Side-chain replacements in a nanobody against an IS200-like transposase domain protein

The nanobody covers a surface of strand and helix on a transposase IS200-like domain-containing protein from Bacillaceae, where hydrophobic side chains lie among charged ones. All structures and binding effects described here are computed, not measured.

Target sequence: MSWRDDYKNQNYRSRRVLQIVNDHGDEMEIETISIKDHWHVIITICQEKHPFSEYLAEGIDHKSEKAAARKALKKLYQKAYPNQ

Starting nanobody sequence: QVQLVESGGGLAKPGGSLRLSCVATGTSIDDLSLGWYRQAPGKDRELVAEIFFENLRYYADSVKGRFTISRDDAKNAVYLQMSDLKSEDTAVYYCNINDGLGPGSPSRRLDYWGQGTRVTVSS

Backbone model:
């Protein structure tokens, strides 16, 4: 059973969602999920005004929630803020 | 041995400002989550603000727009700039350093607290 099947069926050990505004003034959602033997982190930037651009990235790590989050954020910032 | 020393508390009038400081010794604050909590008499300790994970910042709804958390890596310090103070901000404020990913993190294994600094806001 894939991690997406486990997520859809709520077969995870923990799930947490944080909503913040980042250093660029954009709204971010950080979802962290402990599934079986790894951490899965999904980070989204959602613009609330036109053109409503969204950026999403994921990170996975077997030991550390923070390491999974770091991988996700790095990919996300490369998409959302490519000249930084 | 990790120690956190808060300072900057005191008496303020409504609408006034205070700057709280917390200096850490025995650990670098690099890569750690840095927070301010407060506890009013008879109430539970509550999170006020936290810098976590690549300098993302969380603020409690009650302090958004009035309080600013910041860090100074050279001084190994974290600050809380409090503006437009209200009587409901009266509390003992505690500095916290942890290794979690933001508020409520279940992966938190390191958790260091200061002894607190008292803030009183009254007419």
């Amino acid at each position: 059973m894939s991690w997406r099947d486990d997520y859809k069926n709520q077969n995870y050990r923990s799930r947490r969602v944080l909503q913040i505004v980042n250093d660029h003034g954009d709204e971010m959602e950080i979802e962290t999920i402990s599934i079986k033997d790894h951490w899965h982190v999904i980070i989204t930037i959602c613009q609330e005004k036109h053109p409503f651009s969204e950026y999403l990235a994921e990170g996975i790590d077997h030991k550390s929630e923070k390491a999974a989050a770091r991988k996700a954020l790095k990919k996300l910032y490369q998409k959302a803020y490519p000249n930084q | 041995q990790v120690q956190l020393v808060e300072s900057g508390g005191g008496l303020a009038k409504p609408g006034g400002s205070l700057r709280l400081s917390c200096v850490a010794t025995g650990t670098s604050i690099d890569d750690l989550s840095l927070g301010w909590y407060r506890q009013a008499p008879g109430k539970d300790r509550e999170l006020v603000a936290e810098i976590f994970f690549e300098n993302l910042r969380y603020y409690a709804d009650s302090v958004k727009g009035r309080f600013t958390i910041s860090r100074d890596d050279a001084k190994n310090a974290v600050y809380l700039q409090m503006s437009d103070l209200k009587s409901e901000d009266t509390a003992v404020y505690y500095c916290n350093i942890n290794d979690g990913l933001g508020p409520g993190s279940p992966s938190r294994r390191l958790d260091y607290w200061g002894q607190g600094t008292r803030v009183t806001v009254s007419s």

Initially, the binder's CDR2 lies against target strand residues Leu18, Ile20 and Met28 and helix residues Ala69, Arg70 and Leu73, while CDR3 reaches target Arg16, Trp39 and Glu65. Each mutant is made from and compared with the reference, the best design so far.

In our computational screen, F53W/N55Y/P106K is predicted to weaken binding greatly. In the reference, binder Phe53 rests on target Ala69, Arg70 and Leu73, binder Pro106 meets target Arg16 and Trp39, and binder Asn55 has no stable partner. The mutant cannot be placed reliably. Extra bulk in CDR2 or a lysine near the target arginine could be responsible.

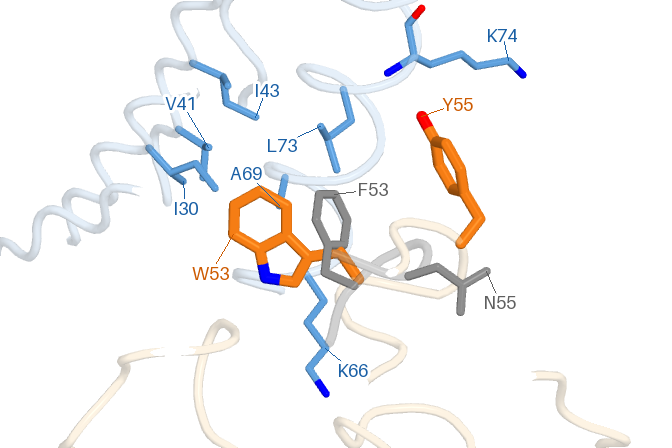
F53W and N55Y near target Lys66, Ala69 and Leu73, with old side chains gray, new ones orange and target residues blue. Here and below, any dashes link polar atoms that lie close in one sampled model; a bond that most other predictions lack is treated as absent in the text.

S107L weakens predicted binding. In CDR3, Ser107 hydrogen-bonds to target Glu65, whereas leucine makes no lasting contact. A small hydroxyl group suits a carboxylate, and losing that pairing probably explains the decline.

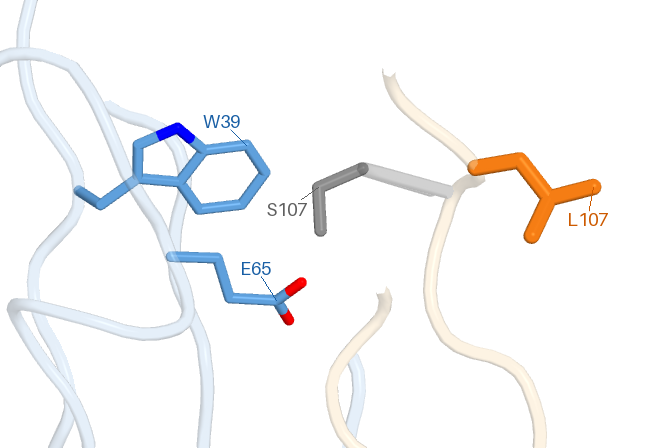
S107L beside target Trp39 and Glu65.

The F52N/Y58E/S105G mutant is expected to bind far less strongly than the reference. It removes the CDR2 rings that cover target Leu18 and Ile20, along with a CDR3 hydroxyl bonded to target Glu65. No dependable arrangement emerges, and the hydrophobic and polar losses cannot be weighed separately.

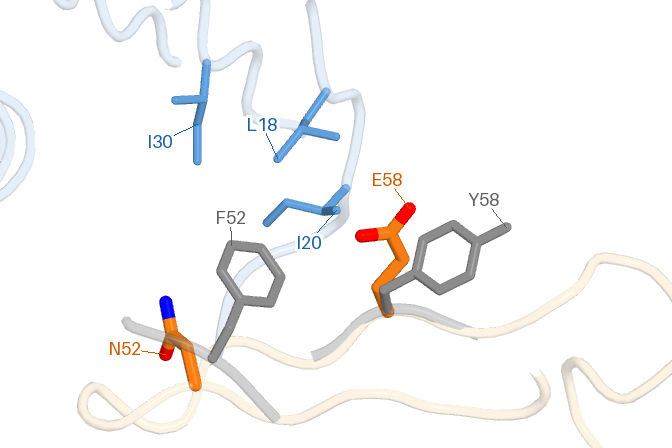
F52N and Y58E laid onto the reference pose, with target Leu18, Ile20 and Ile30.

With F53L in place, modelled binding is stronger than for the reference. The phenylalanine lies across target Ala69, Arg70 and Leu73, while the leucine sits against Lys66 and Arg70. Binder Asp31 gains a salt bridge to target Arg70 and binder Asn55 a hydrogen bond to target Asp23, although binder Glu54 leaves target Leu73. The smaller side chain may let the loops settle more favorably. F53L is carried forward.

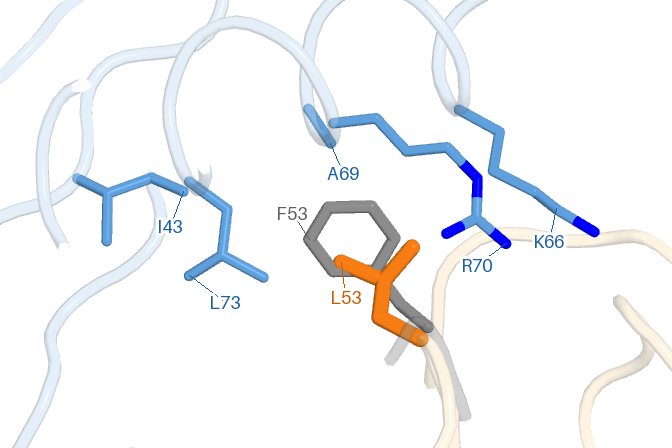
F53L among target Lys66, Ala69, Arg70 and Leu73.

The screen predicts that L56V/P106R/S107G weakens binding sharply. At CDR2 position 56, the shorter valine keeps target Ile20 but exchanges Asn22 and Met28 for Leu73. Neither new CDR3 residue holds on to the target, and the unchanged binder Ser105 also loses its bond to target Glu65. Both loops may contribute to the decline.

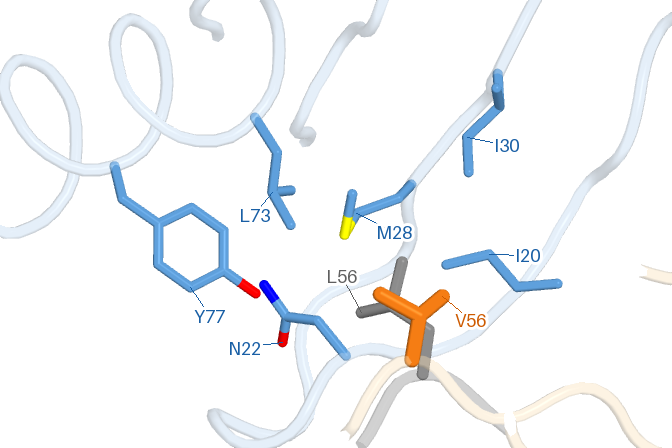
L56V with target Ile20, Asn22, Met28 and Leu73.

P106R/S107K weakens computed binding. The binder gives up proline's packing against target Arg16 and Trp39, the serine bonds to target Glu65 and, farther away, its hydrogen bond to target Asp23. Lysine might seem a natural partner for the glutamate, but it forms no persistent contact, suggesting that fit matters more here than opposite charge.

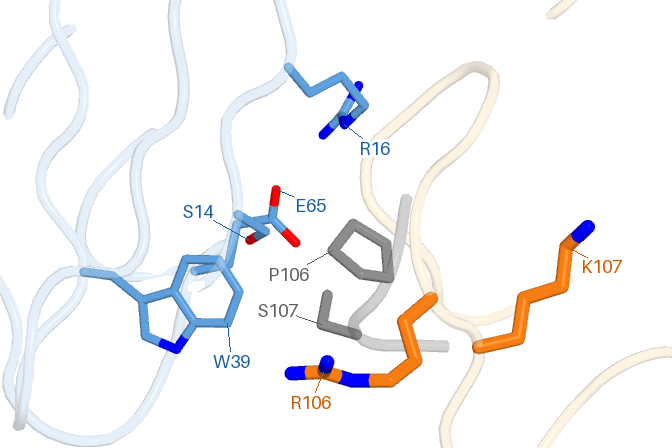
P106R and S107K near target Ser14, Arg16, Trp39 and Glu65.

The F52L mutant is predicted to bind about as strongly as the reference. Binder Phe52 contacts target Leu18, Ile20 and Ile30, whereas Leu52 instead has a backbone-mediated hydrogen bond with target Lys66. Binder Ser33 also bonds to that lysine, and binder Asn55 trades target Asp23 for Tyr77. Gains and losses appear to cancel, and Phe52 is retained.

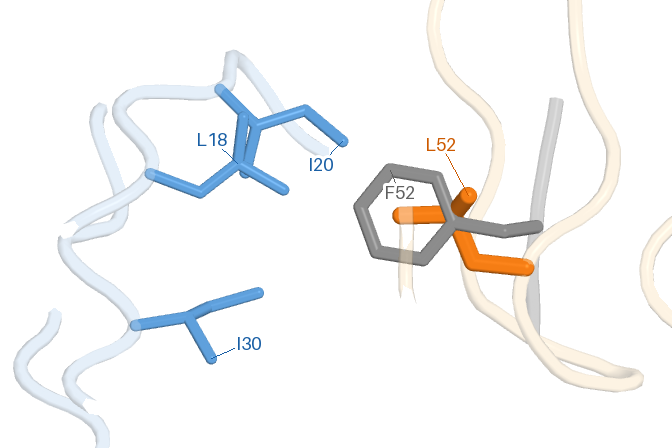
F52L beside target Leu18, Ile20 and Ile30.

With L53F/Y58H in place, predicted binding is much weaker than for the reference. The restored binder Phe53 touches more of the target helix than leucine does, and binder His58 still meets target Ile20, but binder Pro103 loses its backbone hydrogen bond with target Arg16. Undoing F53L probably accounts for part of the loss, so broader contact need not mean a better fit. The histidine's share is uncertain.

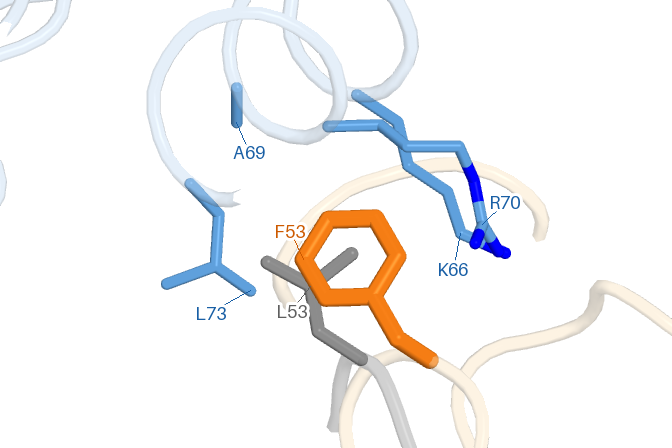
L53F against target Lys66, Ala69, Arg70 and Leu73.

In the screen, S28D/E54F/L110Y is predicted to strengthen binding. CDR2 position 54 exchanges a salt bridge with target Arg70 for packing against Arg70, Leu73 and Tyr77. Binder Leu56 now also reaches target Leu73, and binder Arg57 forms a salt bridge with target Asp23. Binder positions 28 and 110 lack stable contacts before and after, so hydrophobic coverage of the helix is a plausible cause, though not an isolated one. All three replacements enter the reference.

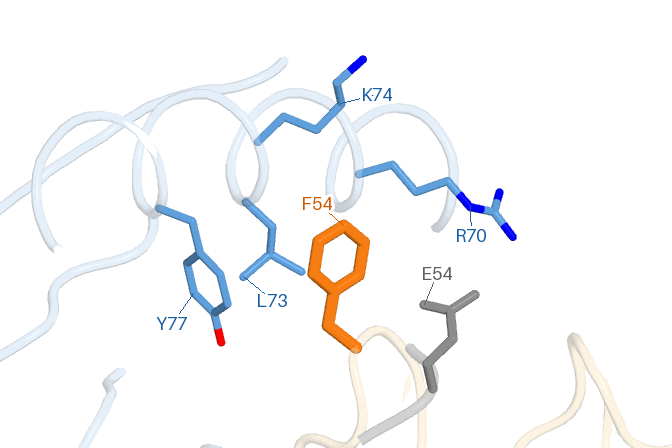
E54F with target Arg70, Leu73, Lys74 and Tyr77.

L56F greatly weakens modelled binding. Binder Leu56 sits between strands and helix, touching target Ile20, Asn22, Met28 and Leu73. With phenylalanine there, the nanobody has no well-defined position on the target. Since both residues are hydrophobic, the size or flat shape of the ring is the likely difficulty.

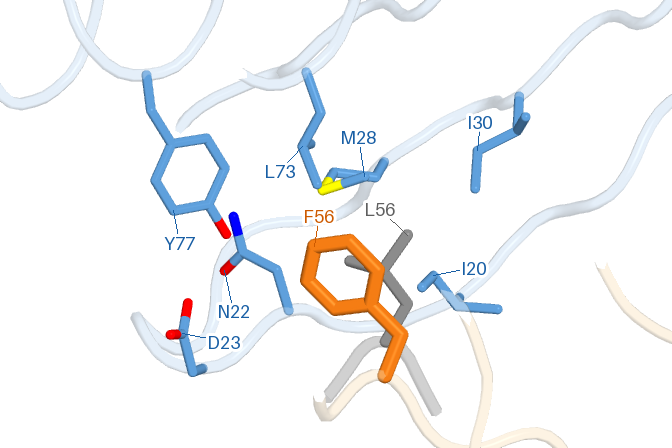
L56F among target Ile20, Asn22, Met28 and Leu73.

The F54M/R109T mutant is expected to bind more strongly than the reference. Binder Met54 keeps the ring's contacts with target Leu73 and Tyr77 but not Arg70, while neither residue at CDR3 position 109 engages the target steadily. The contacts do not explain the gain. A flexible methionine may fit better, or removing a positive charge may help. Both replacements are carried forward.

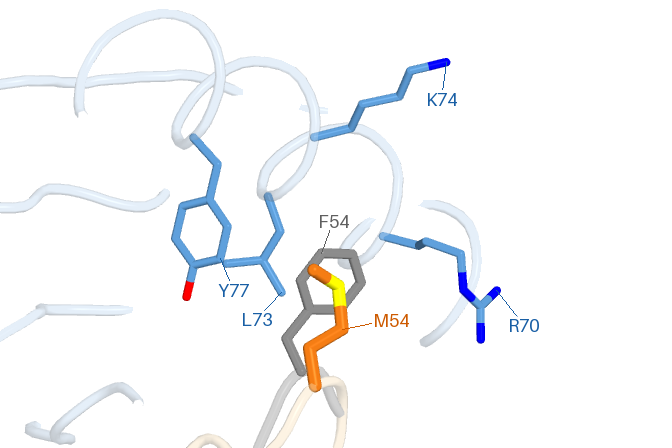
F54M beside target Arg70, Leu73 and Tyr77.

With L101R/G102R/S105D in place, computed binding is far weaker than for the reference. Binder Leu101 ordinarily lies against target Glu65, Lys66 and Ala69, and binder Gly102 grazes target Arg16. The mutant yields no trustworthy complex. Repulsion is a reasonable inference, since arginines arrive near target Arg16 and an aspartate replaces a serine bonded to target Glu65.

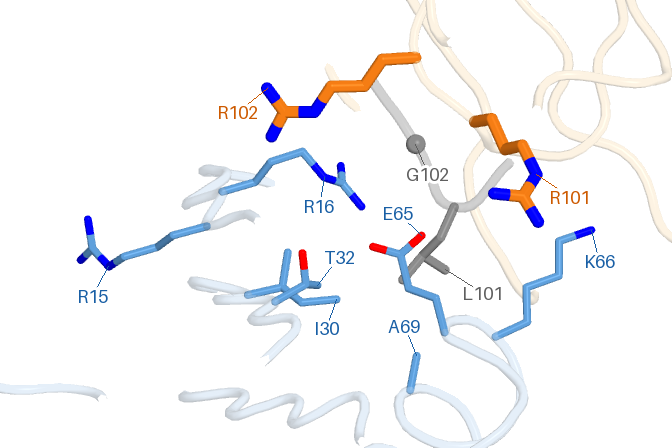
L101R and G102R laid onto the reference pose, with target Arg16, Glu65, Lys66 and Ala69.

Our screen predicts a large loss of binding for P103Q/S107R. Binder Gln103 preserves proline's contacts with target Arg16 and Leu18, but binder Arg107 loses serine's hold on target Trp39 and Glu65. Backbone hydrogen bonds from binder Arg57 to target Val21 and from binder Leu101 to target Arg16 also disappear, suggesting a disturbance that spreads across both loops.

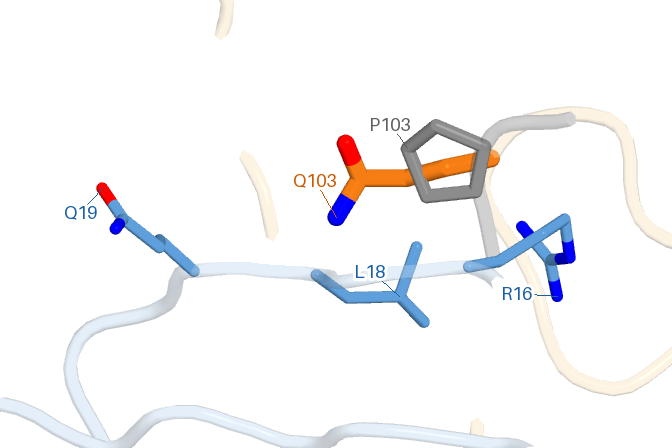
P103Q near target Arg16, Leu18 and Gln19.

Y58T/G100Y severely weakens predicted binding. Binder Tyr58 only brushes target Gln19 and Ile20, as binder Gly100 does target Lys66, yet the mutant cannot be positioned with confidence. Such marginal contacts explain little. CDR3 may need the small size or backbone freedom of glycine.

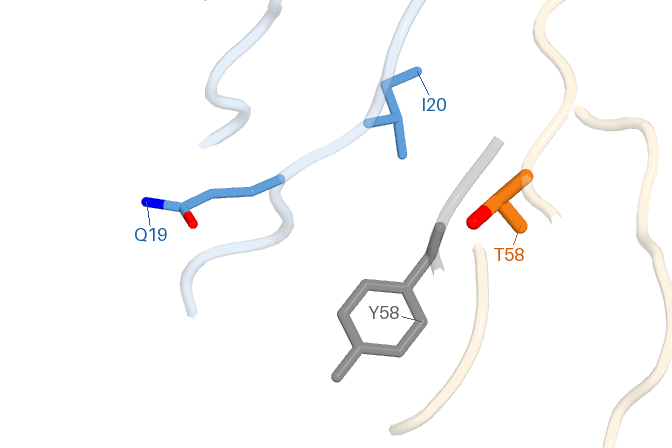
Y58T beside target Gln19 and Ile20.

The F52N/L53A/L56P mutant is computed to bind far less strongly than the reference. The original CDR2 side chains together cover target Ile20, Met28, Ala69 and Leu73, among others, and no convincing complex is found without them. The replacements probably strip away too much hydrophobic surface, and proline may also distort the backbone.

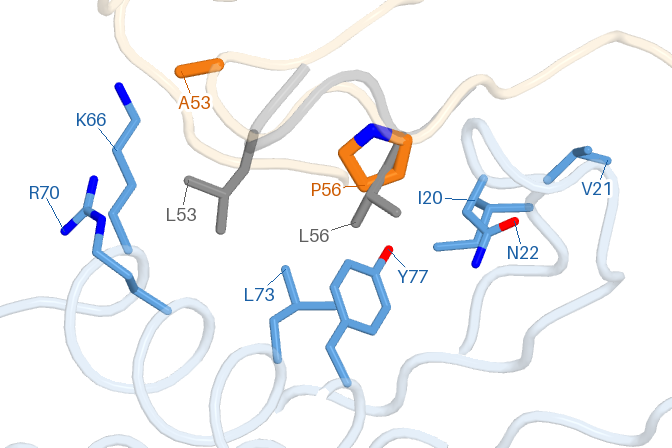
L56P and L53A laid onto the reference pose, with target Ile20, Asn22, Arg70 and Leu73.

With L56F in place again, now alongside binder Met54, predicted binding is much weaker than for the reference. This time a complex is obtained, in which the ring retains target Ile20, Met28 and Leu73 but loses Asn22. Despite gains elsewhere, binder Met54 leaves target Tyr77 and binder Asn55 loses its bond to target Asp23, consistent with the ring displacing its neighbors.

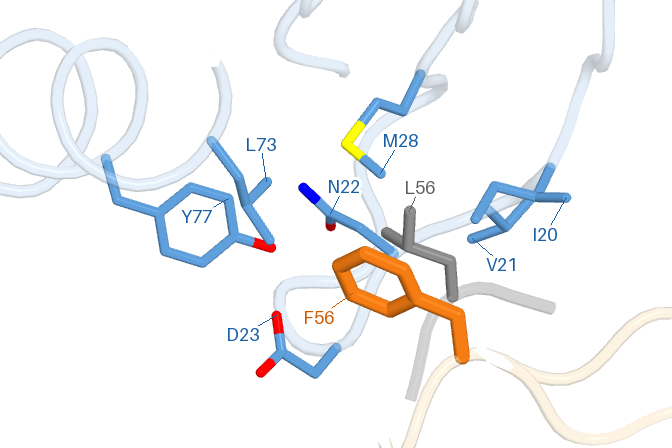
L56F with target Ile20, Asn22, Asp23, Met28, Leu73 and Tyr77.

In the screen, L56Y/G104W/P106K is predicted to weaken binding greatly. It puts another ring at binder position 56, enlarges a glycine that skims target Arg16, and removes the proline lying against target Ser14, Arg16 and Trp39. The mutant's placement is unresolved. Crowding at position 56 would agree with the L56F results, but either CDR3 replacement could add to the loss.

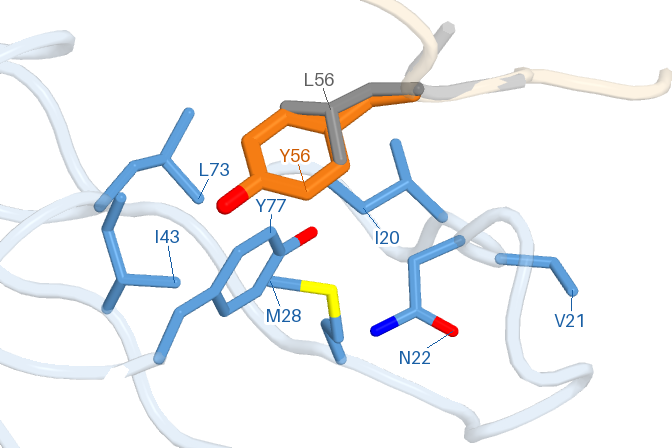
L56Y laid onto the reference pose, with target Ile20, Asn22, Met28 and Leu73.

The best design overall carries S28D/F53L/E54M/R109T/L110Y. It is predicted to bind far better than the starting nanobody, and its interface is modelled with confidence.

Final nanobody sequence: QVQLVESGGGLAKPGGSLRLSCVATGTDIDDLSLGWYRQAPGKDRELVAEIFLMNLRYYADSVKGRFTISRDDAKNAVYLQMSDLKSEDTAVYYCNINDGLGPGSPSRTYDYWGQGTRVTVSS

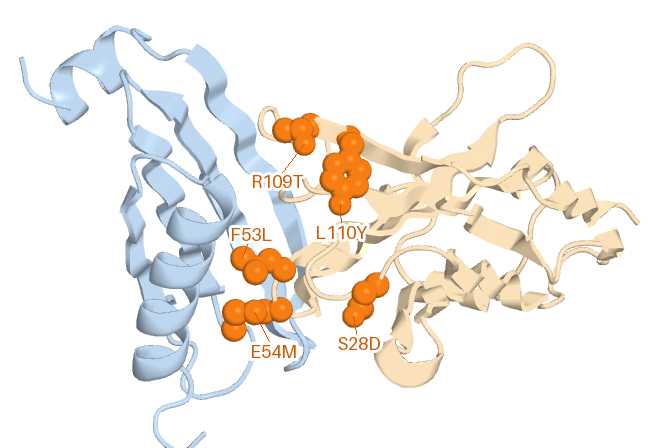
The final complex, with the target pale blue, the binder pale orange and side chains that differ from the start as orange spheres.

The predictions favor a CDR2 that covers the target's hydrophobic patch with medium-sized, nonaromatic side chains at three positions: Leu53 against target Ala69, Arg70 and Leu73, Met54 against target Leu73 and Tyr77, and Leu56 among target Ile20, Asn22, Met28 and Leu73. Single replacements support leucine over phenylalanine at 53 and 56, whereas the evidence for 54 comes only from combined changes. Binder position 52 accepts phenylalanine or leucine. Beside this patch, binder Asn55 and Arg57 supply polar partners for target Asp23, and the Arg57 backbone pairs with that of target Val21.

In CDR3, the predictions favor keeping Leu101 against the target helix, Pro103 on target Leu18, Pro106 on target Arg16 and Trp39, and small hydrogen-bond donors, Ser105 and Ser107, at target Glu65. They disfavor aromatic rings at binder position 56 and leucine at 107. With less certainty about individual causes, they also argue against shrinking several hydrophobic CDR2 residues together, enlarging the CDR3 glycines, or introducing long, positively charged side chains where CDR3 meets the target.